Mutating a nanobody against a putative pterin-4-alpha-carbinolamine dehydratase

A tryptophan in a loop, with an aspartate close on either side, is the landmark of the site considered here. The site also takes in strand and helix residues, and it belongs to a putative pterin-4-alpha-carbinolamine dehydratase from Bacteroidota. The binder is a nanobody of 126 residues.

Target sequence: MKKLSEQEIESQLAKLDGWDYANGAIETSFEFKDFKETFSVMTRIAFECEAQGHHPDWSNVYNSLHIRLNTHDVGGLTEKDFKLAHSIEAIIESE

Starting nanobody: EVQLVESGGGLVQPGGSLRLSCAASGRVLYINIMAWYRQAPGKGRELVAGINRDGSTIYADSVKGRFTISRDNAKNTLYLQMNSLRPEDTAVYYCAAVRSLSVDLYNIDLDTFRYWGQGTLVTVSS

Structure prediction before any mutation:
């Protein structure tokens, strides 16, 4: 599992709309219609996190979901972070 | 991914009013900044107004006091109330949006925005 360089991160971010990079992590926010929809999407995301063996630092208040990804073992970003980010976007897109 | 759909354009007499709307279609997304741009025939696309989620706004000098930008964060819908319209306001009006949290409202340009609508024509003429 390889810590990405700044150039590799920039290349990966070019393919990942709406995510910000700072302090060794990438993050974004989503807003849903209500809490039921938010919780449903979080449940789908949680099952995908288990399947990939990679988990976000995330928070939810009512219909708002904030997601922050990094790879704690390397103190930065790896391809796992970007793979999970793309999976999260795909889950939300399928709604 | 995100689609922006403008509405409310049309033909109006000088001194009249028009309200434009822009809806983000079908997506449950956080949108940081939304803006209106316009393009008159033969000219470049120029900023009309911008607004962030906390309600802070910017306006082009040419529309201050006549136009009011607003947004409904729950519906991801942007509005532009245009009063005291003039023939020089004639243009195609475009809705623009960016998700990125790091974008500063006071430092935006055309390259800032990832999402654009198809535009709605406003004609101010007798």
């Amino acid at each position: 599992m390889k810590k990405l360089s700044e150039q590799e991160i920039e290349s990966q971010l070019a393919k990942l709309d709406g995510w910000d990079y700072a302090n060794g992590a990438i993050e974004t926010s989503f807003e849903f219609k209500d809490f039921k929809e938010t919780f449903s999407v979080m449940t789908r995301i949680a099952f995908e996190c288990e399947a990939q063996g990679h988990h976000p630092d995330w928070s939810n208040v009512y219909n708002s979901l904030h997601i922050r990804l990094n790879t704690h073992d390397v103190g930065g970003l790896t391809e796992k972070d970007f793979k999970l980010a793309h999976s999260i976007e795909a889950i939300i897109e399928s709604e | 991914e995100v689609q922006l759909v403008e509405s409310g354009g049309g033909l109006v007499q000088p001194g009249g009013s028009l309200r434009l709307s822009c809806a983000a279609s079908g997506r449950v997304l956080y949108i940081n900044i939304m803006a209106w741009y316009r393009q008159a025939p033969g000219k470049g696309r120029e900023l009309v107004a911008g607004i962030n989620r906390d309600g802070s706004t910017i306006y082009a000098d040419s529309v201050k006091g006549r136009f009011t930008i607003s947004r409904d964060n729950a519906k991801n819908t942007l509005y532009l109330q245009m009063n005291s319209l003039r023939p020089e306001d004639t243009a195609v009006y475009y809705c623009a949006a960016v998700r990125s949290l790091s974008v500063d409202l006071y430092n935006i340009d055309l390259d800032t925005f990832r999402y654009w609508g198809q535009g709605t024509l406003v004609t101010v003429s007798s």

However reasonable they look, the structures and binding effects are all computed, not measured. Numbering is sequential along each chain and follows no antibody scheme. Each trial mutates the current lead, the best binder so far, and is judged against it.

The first trial makes S100->D in CDR3. The starting design has no reliable placement on the target, so the serine has no known partners. The variant is predicted to be the weaker binder. It has no reliable placement either, and contacts cannot explain the loss.

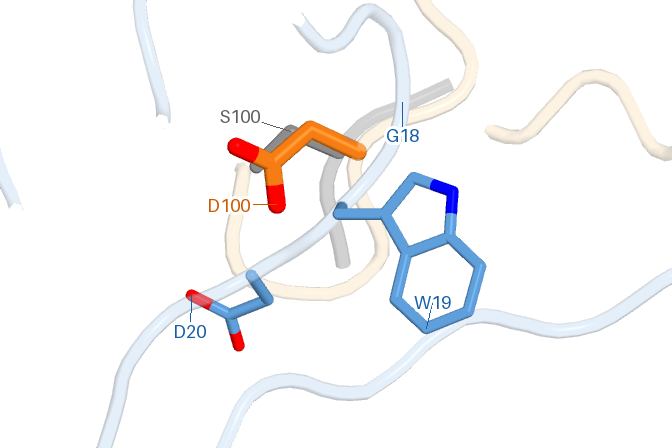
S100->D near target G18, W19 and D20, with the old side chain gray, the new one orange and target residues blue. Only one of the repeated predictions is pictured each time, with dashes for its possible hydrogen bonds; the description keeps to bonds found in a majority of the models.

Trial 2 makes R99->Q next door, where the arginine's partners are equally uncertain. The computed outcome for engagement of the target is a loss. No clear pose emerges, though giving up a positive charge may be costly against an acidic protein.

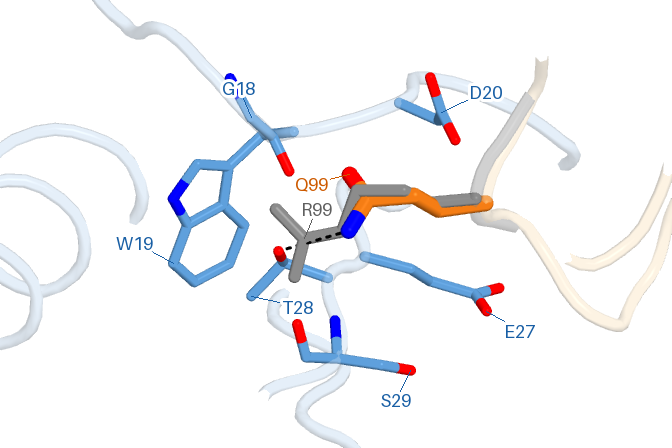
R99->Q near target G18, W19 and D20, with the old binder laid onto the new pose.

Trial 3 pairs R27->K in CDR1 with R99->H, neither arginine having assignable contacts. Where these mutations are made, predicted affinity slips. The pose stays unresolved, and neither mutation can be blamed alone.

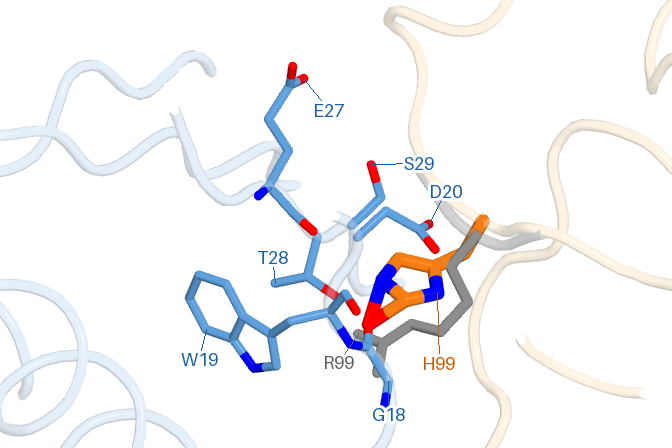
R99->H near target D20, T28 and S29, with the old binder laid onto the new pose.

Trial 4 makes V28->N in CDR1, replacing a valine with no established partner. In this model, the mutation appears to leave the nanobody better at binding, and the variant becomes the current lead. A defined complex now emerges, with N28 against target F32 and I92. A small, neutral amide may suit this spot better than a branched hydrocarbon.

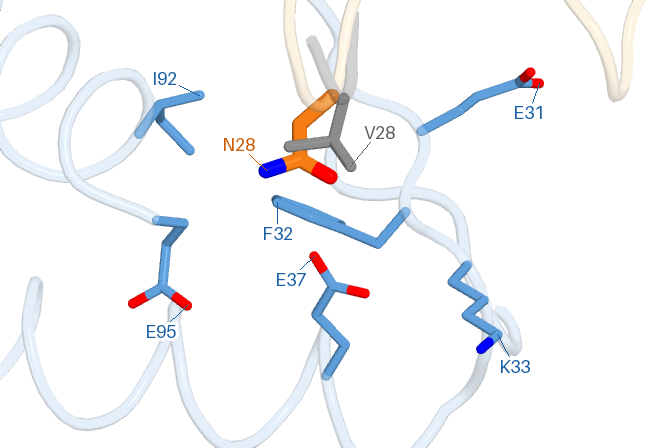
V28->N beside target E31, F32 and I92.

Trial 5 makes R27->N. The arginine rests against target E95 and hydrogen-bonds to its backbone. The model suggests that the mutation greatly hinders recognition. The complex loses its definition, perhaps because asparagine lacks the reach and charge to engage the target's acidic C-terminal end.

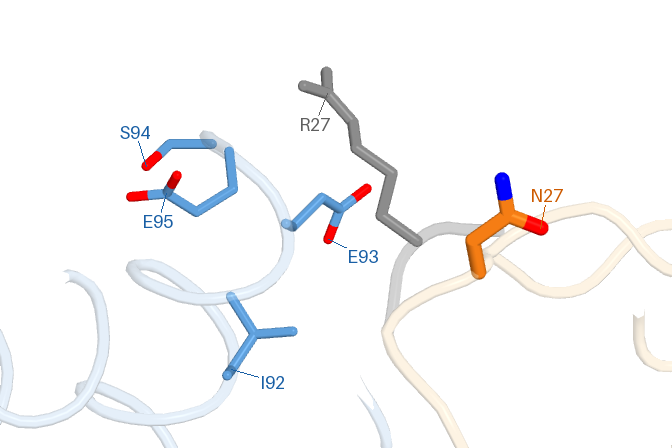
R27->N near target I92 and E95, with the variant laid onto the earlier pose.

Trial 6 combines S100->R and S102->Y. Binder S100 hydrogen-bonds to target D20, which S102 only grazes. This variant is predicted to bind more weakly than the current lead. It cannot be placed with confidence, and one or both larger side chains may crowd the aspartate.

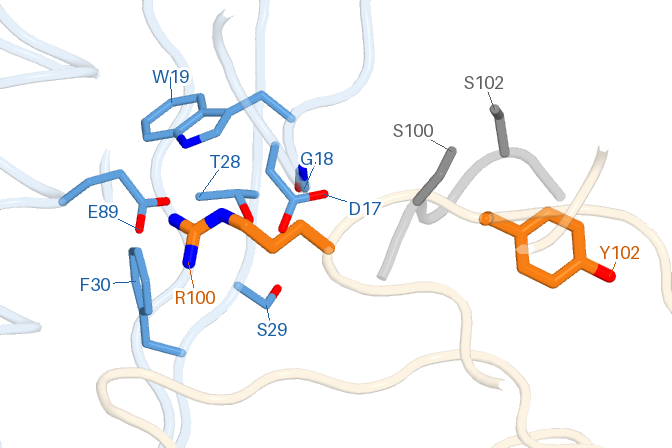
S100->R and S102->Y near target D17, W19 and T28, with the variant laid onto the earlier pose.

Trial 7 makes N28->L, where the asparagine lies against target F32 and I92. The modelled result for engagement is a loss. No dependable pose remains, which suggests that nonpolar neighbors do not necessarily call for a nonpolar side chain.

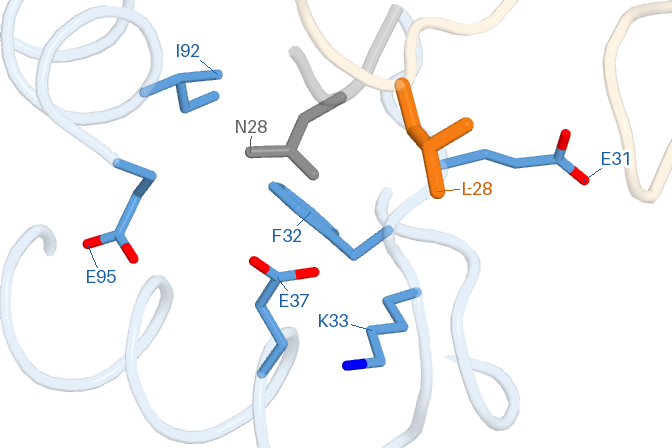
N28->L beside target F32, E37 and I92.

Trial 8 makes N28->F at the same contact with target F32 and I92. With phenylalanine there, expected affinity falls. The placement is again uncertain. Valine, leucine and phenylalanine all trail asparagine, so its polarity probably matters.

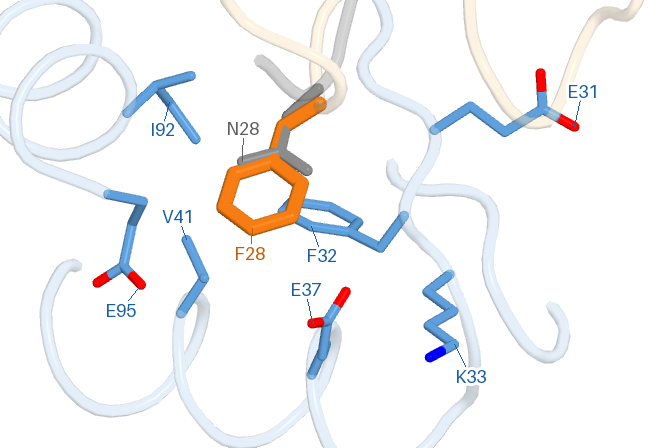
N28->F beside target F32, V41 and I92.

Trial 9 makes S100->Q, replacing the serine that hydrogen-bonds to target D20. In this model, the nanobody appears far better at binding, and the mutation joins the current lead. Q100 lies against target G18 and D20. CDR1 also adjusts: N28 trades target F32 for F30, and both N28 and the main chain of L29 hydrogen-bond to the backbone of target E31. The gain may owe as much to this reseating as to the glutamine's own contacts.

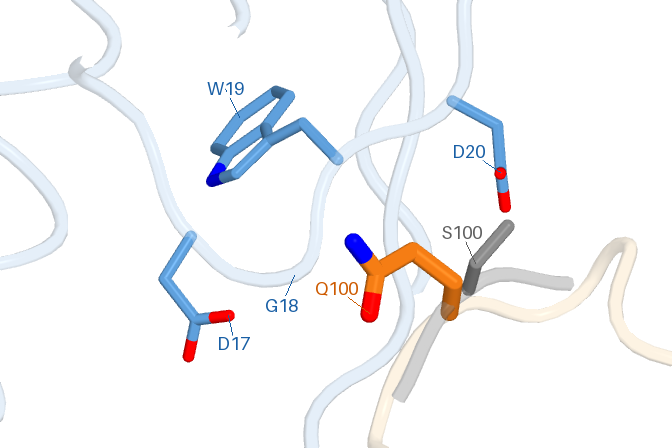
S100->Q beside target G18, W19 and D20.

Trial 10 combines L29->V and S102->N. Besides its backbone bond, L29 leans on target E31 and F32, while S102 now hydrogen-bonds to target D20 through both main chain and side chain. The model suggests that the pair severely hinders recognition. V29 merely brushes target E31, whose backbone bonds to binder positions 28 and 29 disappear. N102 still touches target D20 and keeps the main-chain bond, but loses the side-chain bond. Either disruption could account for the result.

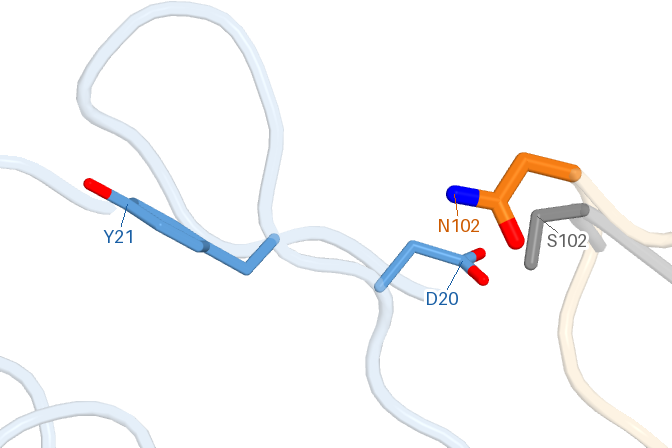
S102->N beside target D20 and Y21.

Trial 11 makes S102->M alone, altering the same grip on target D20. The variant is predicted to be much the weaker binder. Methionine keeps the main-chain bond and touches target D20 and A22, but has no hydroxyl to offer the carboxylate. Added packing seems a poor substitute for that hydrogen bond.

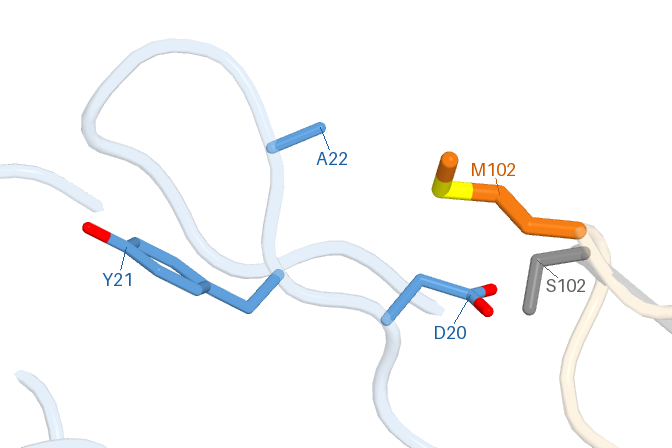
S102->M beside target D20, Y21 and A22.

Trial 12 makes Q100->H, where glutamine rests on target G18 and D20. The computed outcome for engagement is a large loss. Histidine stays against G18 and hydrogen-bonds to its backbone and to D20, yet binder R114 loses its salt bridge to target D17. The rigid ring may secure its own bonds at the expense of the wider loop's fit.

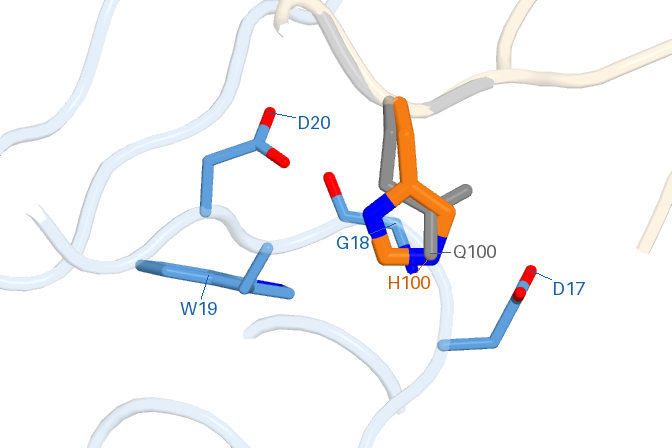
Q100->H beside target D17, G18 and D20.

Trial 13 combines L101->P and Y115->R in CDR3. The leucine touches target T28 and makes a main-chain hydrogen bond to D20, while the tyrosine lies against target D17 and hydrogen-bonds to it. Where both mutations are made, predicted affinity climbs, and both pass into the current lead. P101 keeps the T28 contact without the main-chain bond, and R115 forms a salt bridge with target D17. Binder Q100 now hydrogen-bonds to target D20, and R27 shifts from target E95 to the backbone of I92 and S94. Charge pairing or a stiffer loop could be responsible, but the trial does not separate them.

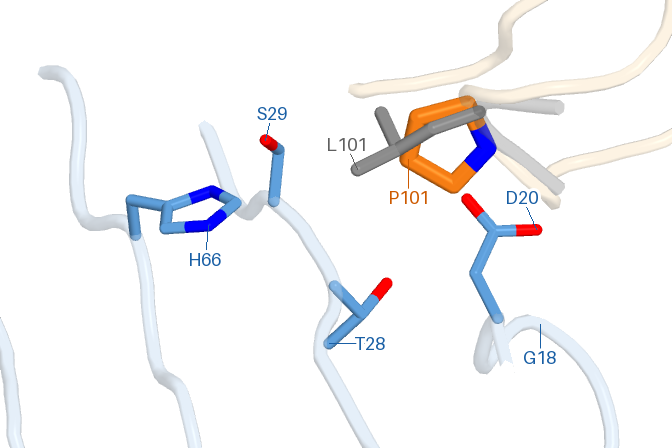
L101->P beside target D20, T28 and S29.

Trial 14 makes N28->G. The asparagine touches target F30 and hydrogen-bonds to the backbone of E31. In this model, glycine appears to leave the nanobody worse at binding. Its main chain bonds to E31, but the F30 contact is gone. Binder R27 also loses target F32 and a salt bridge to E37, and binder E1 loses its bond to target E93. The asparagine may therefore help position its neighbors.

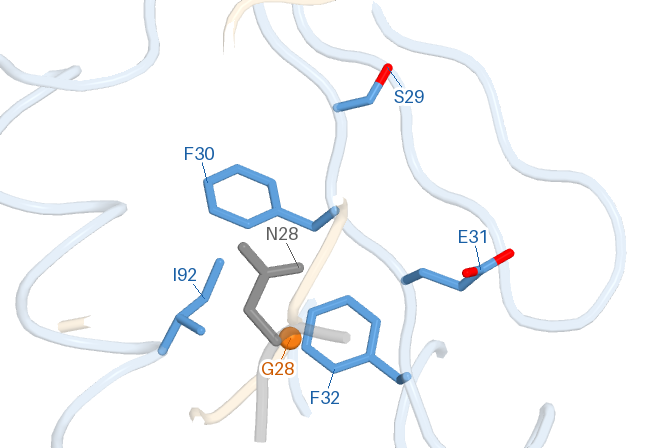
N28->G beside target F30, E31 and F32.

Trial 15 makes N28->D at the same contacts with target F30 and E31. The model suggests that this sharply hinders recognition, and it yields no trustworthy pose. Aspartate has nearly the shape of asparagine, so the likely causes are the missing amide donor and a negative charge near the target's glutamates.

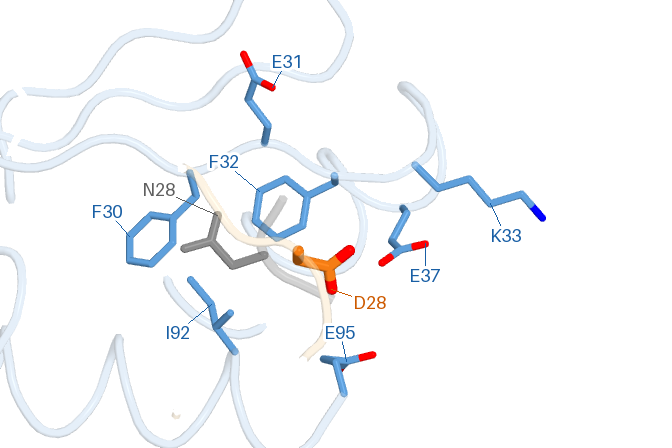
N28->D beside target F30, E31 and E37.

Trial 16 combines Y30->E and R99->N. The tyrosine lies on target S29 and F30. The arginine touches target G18, hydrogen-bonds to the backbone of D17 and forms a salt bridge with E89. The variant is predicted to be by far the weaker binder. Its placement is unresolved, but both mutations make the binder more negative, which plausibly disfavors an acidic site.

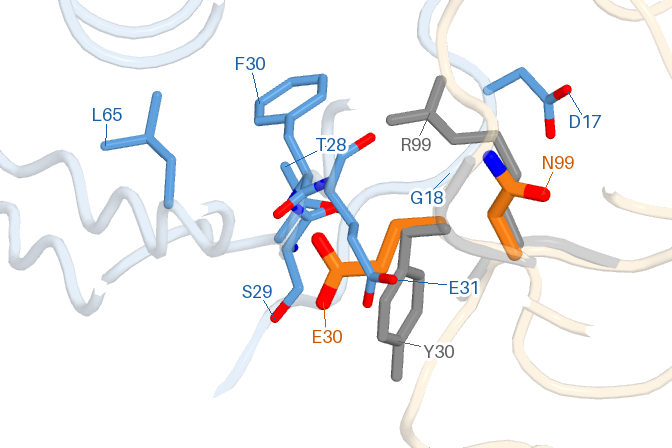
Y30->E and R99->N near target D17, G18, S29 and F30, with the variant laid onto the earlier pose.

Trial 17 combines L29->D and R99->Y, replacing the leucine on target E31 and F32 and the arginine that spans target D17, G18 and E89. The expected effect on engagement is a heavy loss. No clear complex forms in the model. Lost packing, a lost salt bridge and added negative charge could each contribute.

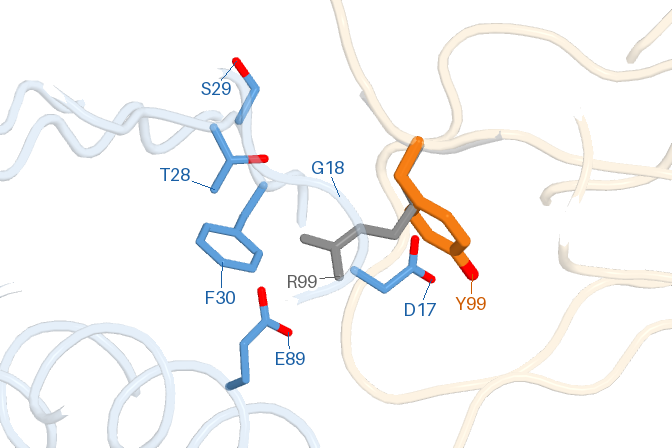
R99->Y near target D17, G18 and E89, with the variant laid onto the earlier pose.

Trial 18 combines Y30->R and R114->S. The tyrosine covers target S29 and F30, and R114 is salt-bridged to target D17. With these mutations, predicted affinity drops steeply. R30 keeps the tyrosine's partners and adds a salt bridge to target E31, while S114 offers D17 only a hydrogen bond. Binder R27 loses its contact with target F32 and its bond to I92. The new ion pair apparently cannot repay what is disturbed elsewhere.

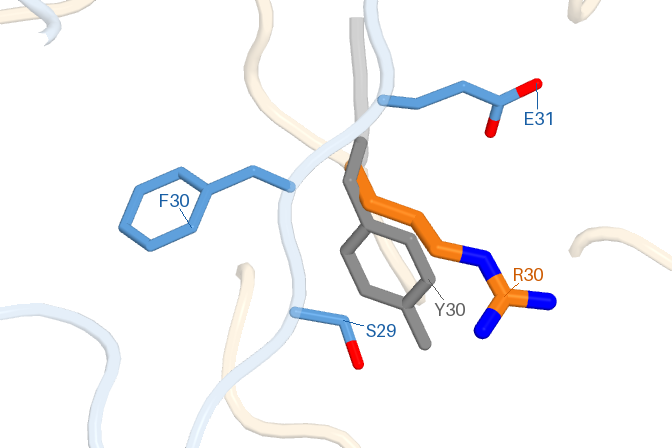
Y30->R beside target S29, F30 and E31.

Trial 19 combines R27->Q and Y30->H. The arginine lies along target F32, V41 and I92, pairs with E37 despite the nearby positive charge of R44, and bonds to the backbone of I92 and S94. The tyrosine sits on target S29 and F30. In this model, the pair appears to leave the nanobody far worse at binding. H30 keeps those partners and adds target E31, whereas Q27 only skims E31 and F32, and binder Q100 loses its bond to target D20. The contacts point toward the missing arginine, though its effect is not isolated here.

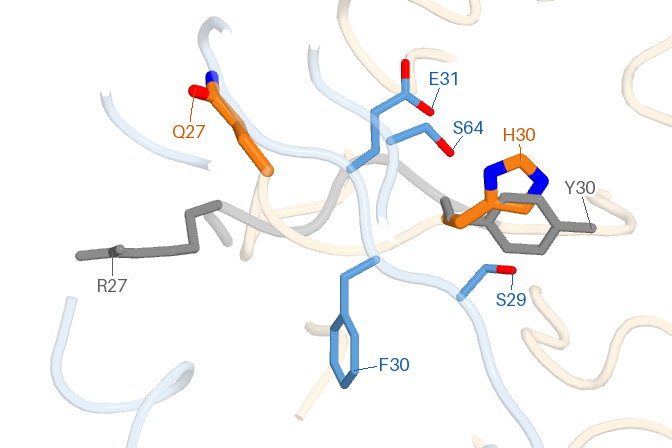
R27->Q and Y30->H near target S29, F30 and E31, with the old binder laid onto the new pose.

The best design overall comes from trial 13. It carries V28->N, S100->Q, L101->P and Y115->R, has a confidently modelled interface, and is predicted to bind far better than the start.

Final nanobody: EVQLVESGGGLVQPGGSLRLSCAASGRNLYINIMAWYRQAPGKGRELVAGINRDGSTIYADSVKGRFTISRDNAKNTLYLQMNSLRPEDTAVYYCAAVRQPSVDLYNIDLDTFRRWGQGTLVTVSS

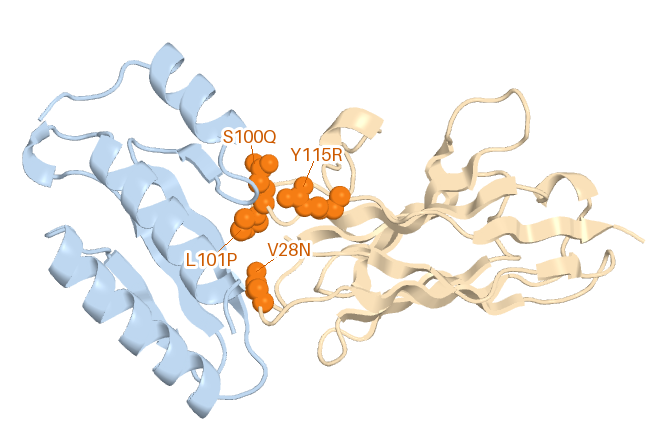
The final complex, with the target pale blue, the binder pale orange and side chains that differ from the start as orange spheres.

The predictions favor a binder that meets this target's carboxylates with arginines and its exposed backbone with hydrogen bonds. In CDR1, they favor a long, positive R27 that reaches target E37 across a nonpolar patch, and a small, neutral amide at 28 for the backbone of target E31. Binder L29 and Y30 pack along the adjoining strand, though they are changed only in paired mutations. In CDR3, the preference is for glutamine at 100 and a small hydroxyl at 102 around target D20, with R99 facing target E89 and R114 and R115 facing D17. P101 and R115 are supported only as a pair. The predictions disfavor added acidic residues, removal of the interface arginines, hydrophobic residues or glycine at 28, histidine at 100 and larger side chains at 102. They also warn against gaining a local contact at the cost of established ones elsewhere.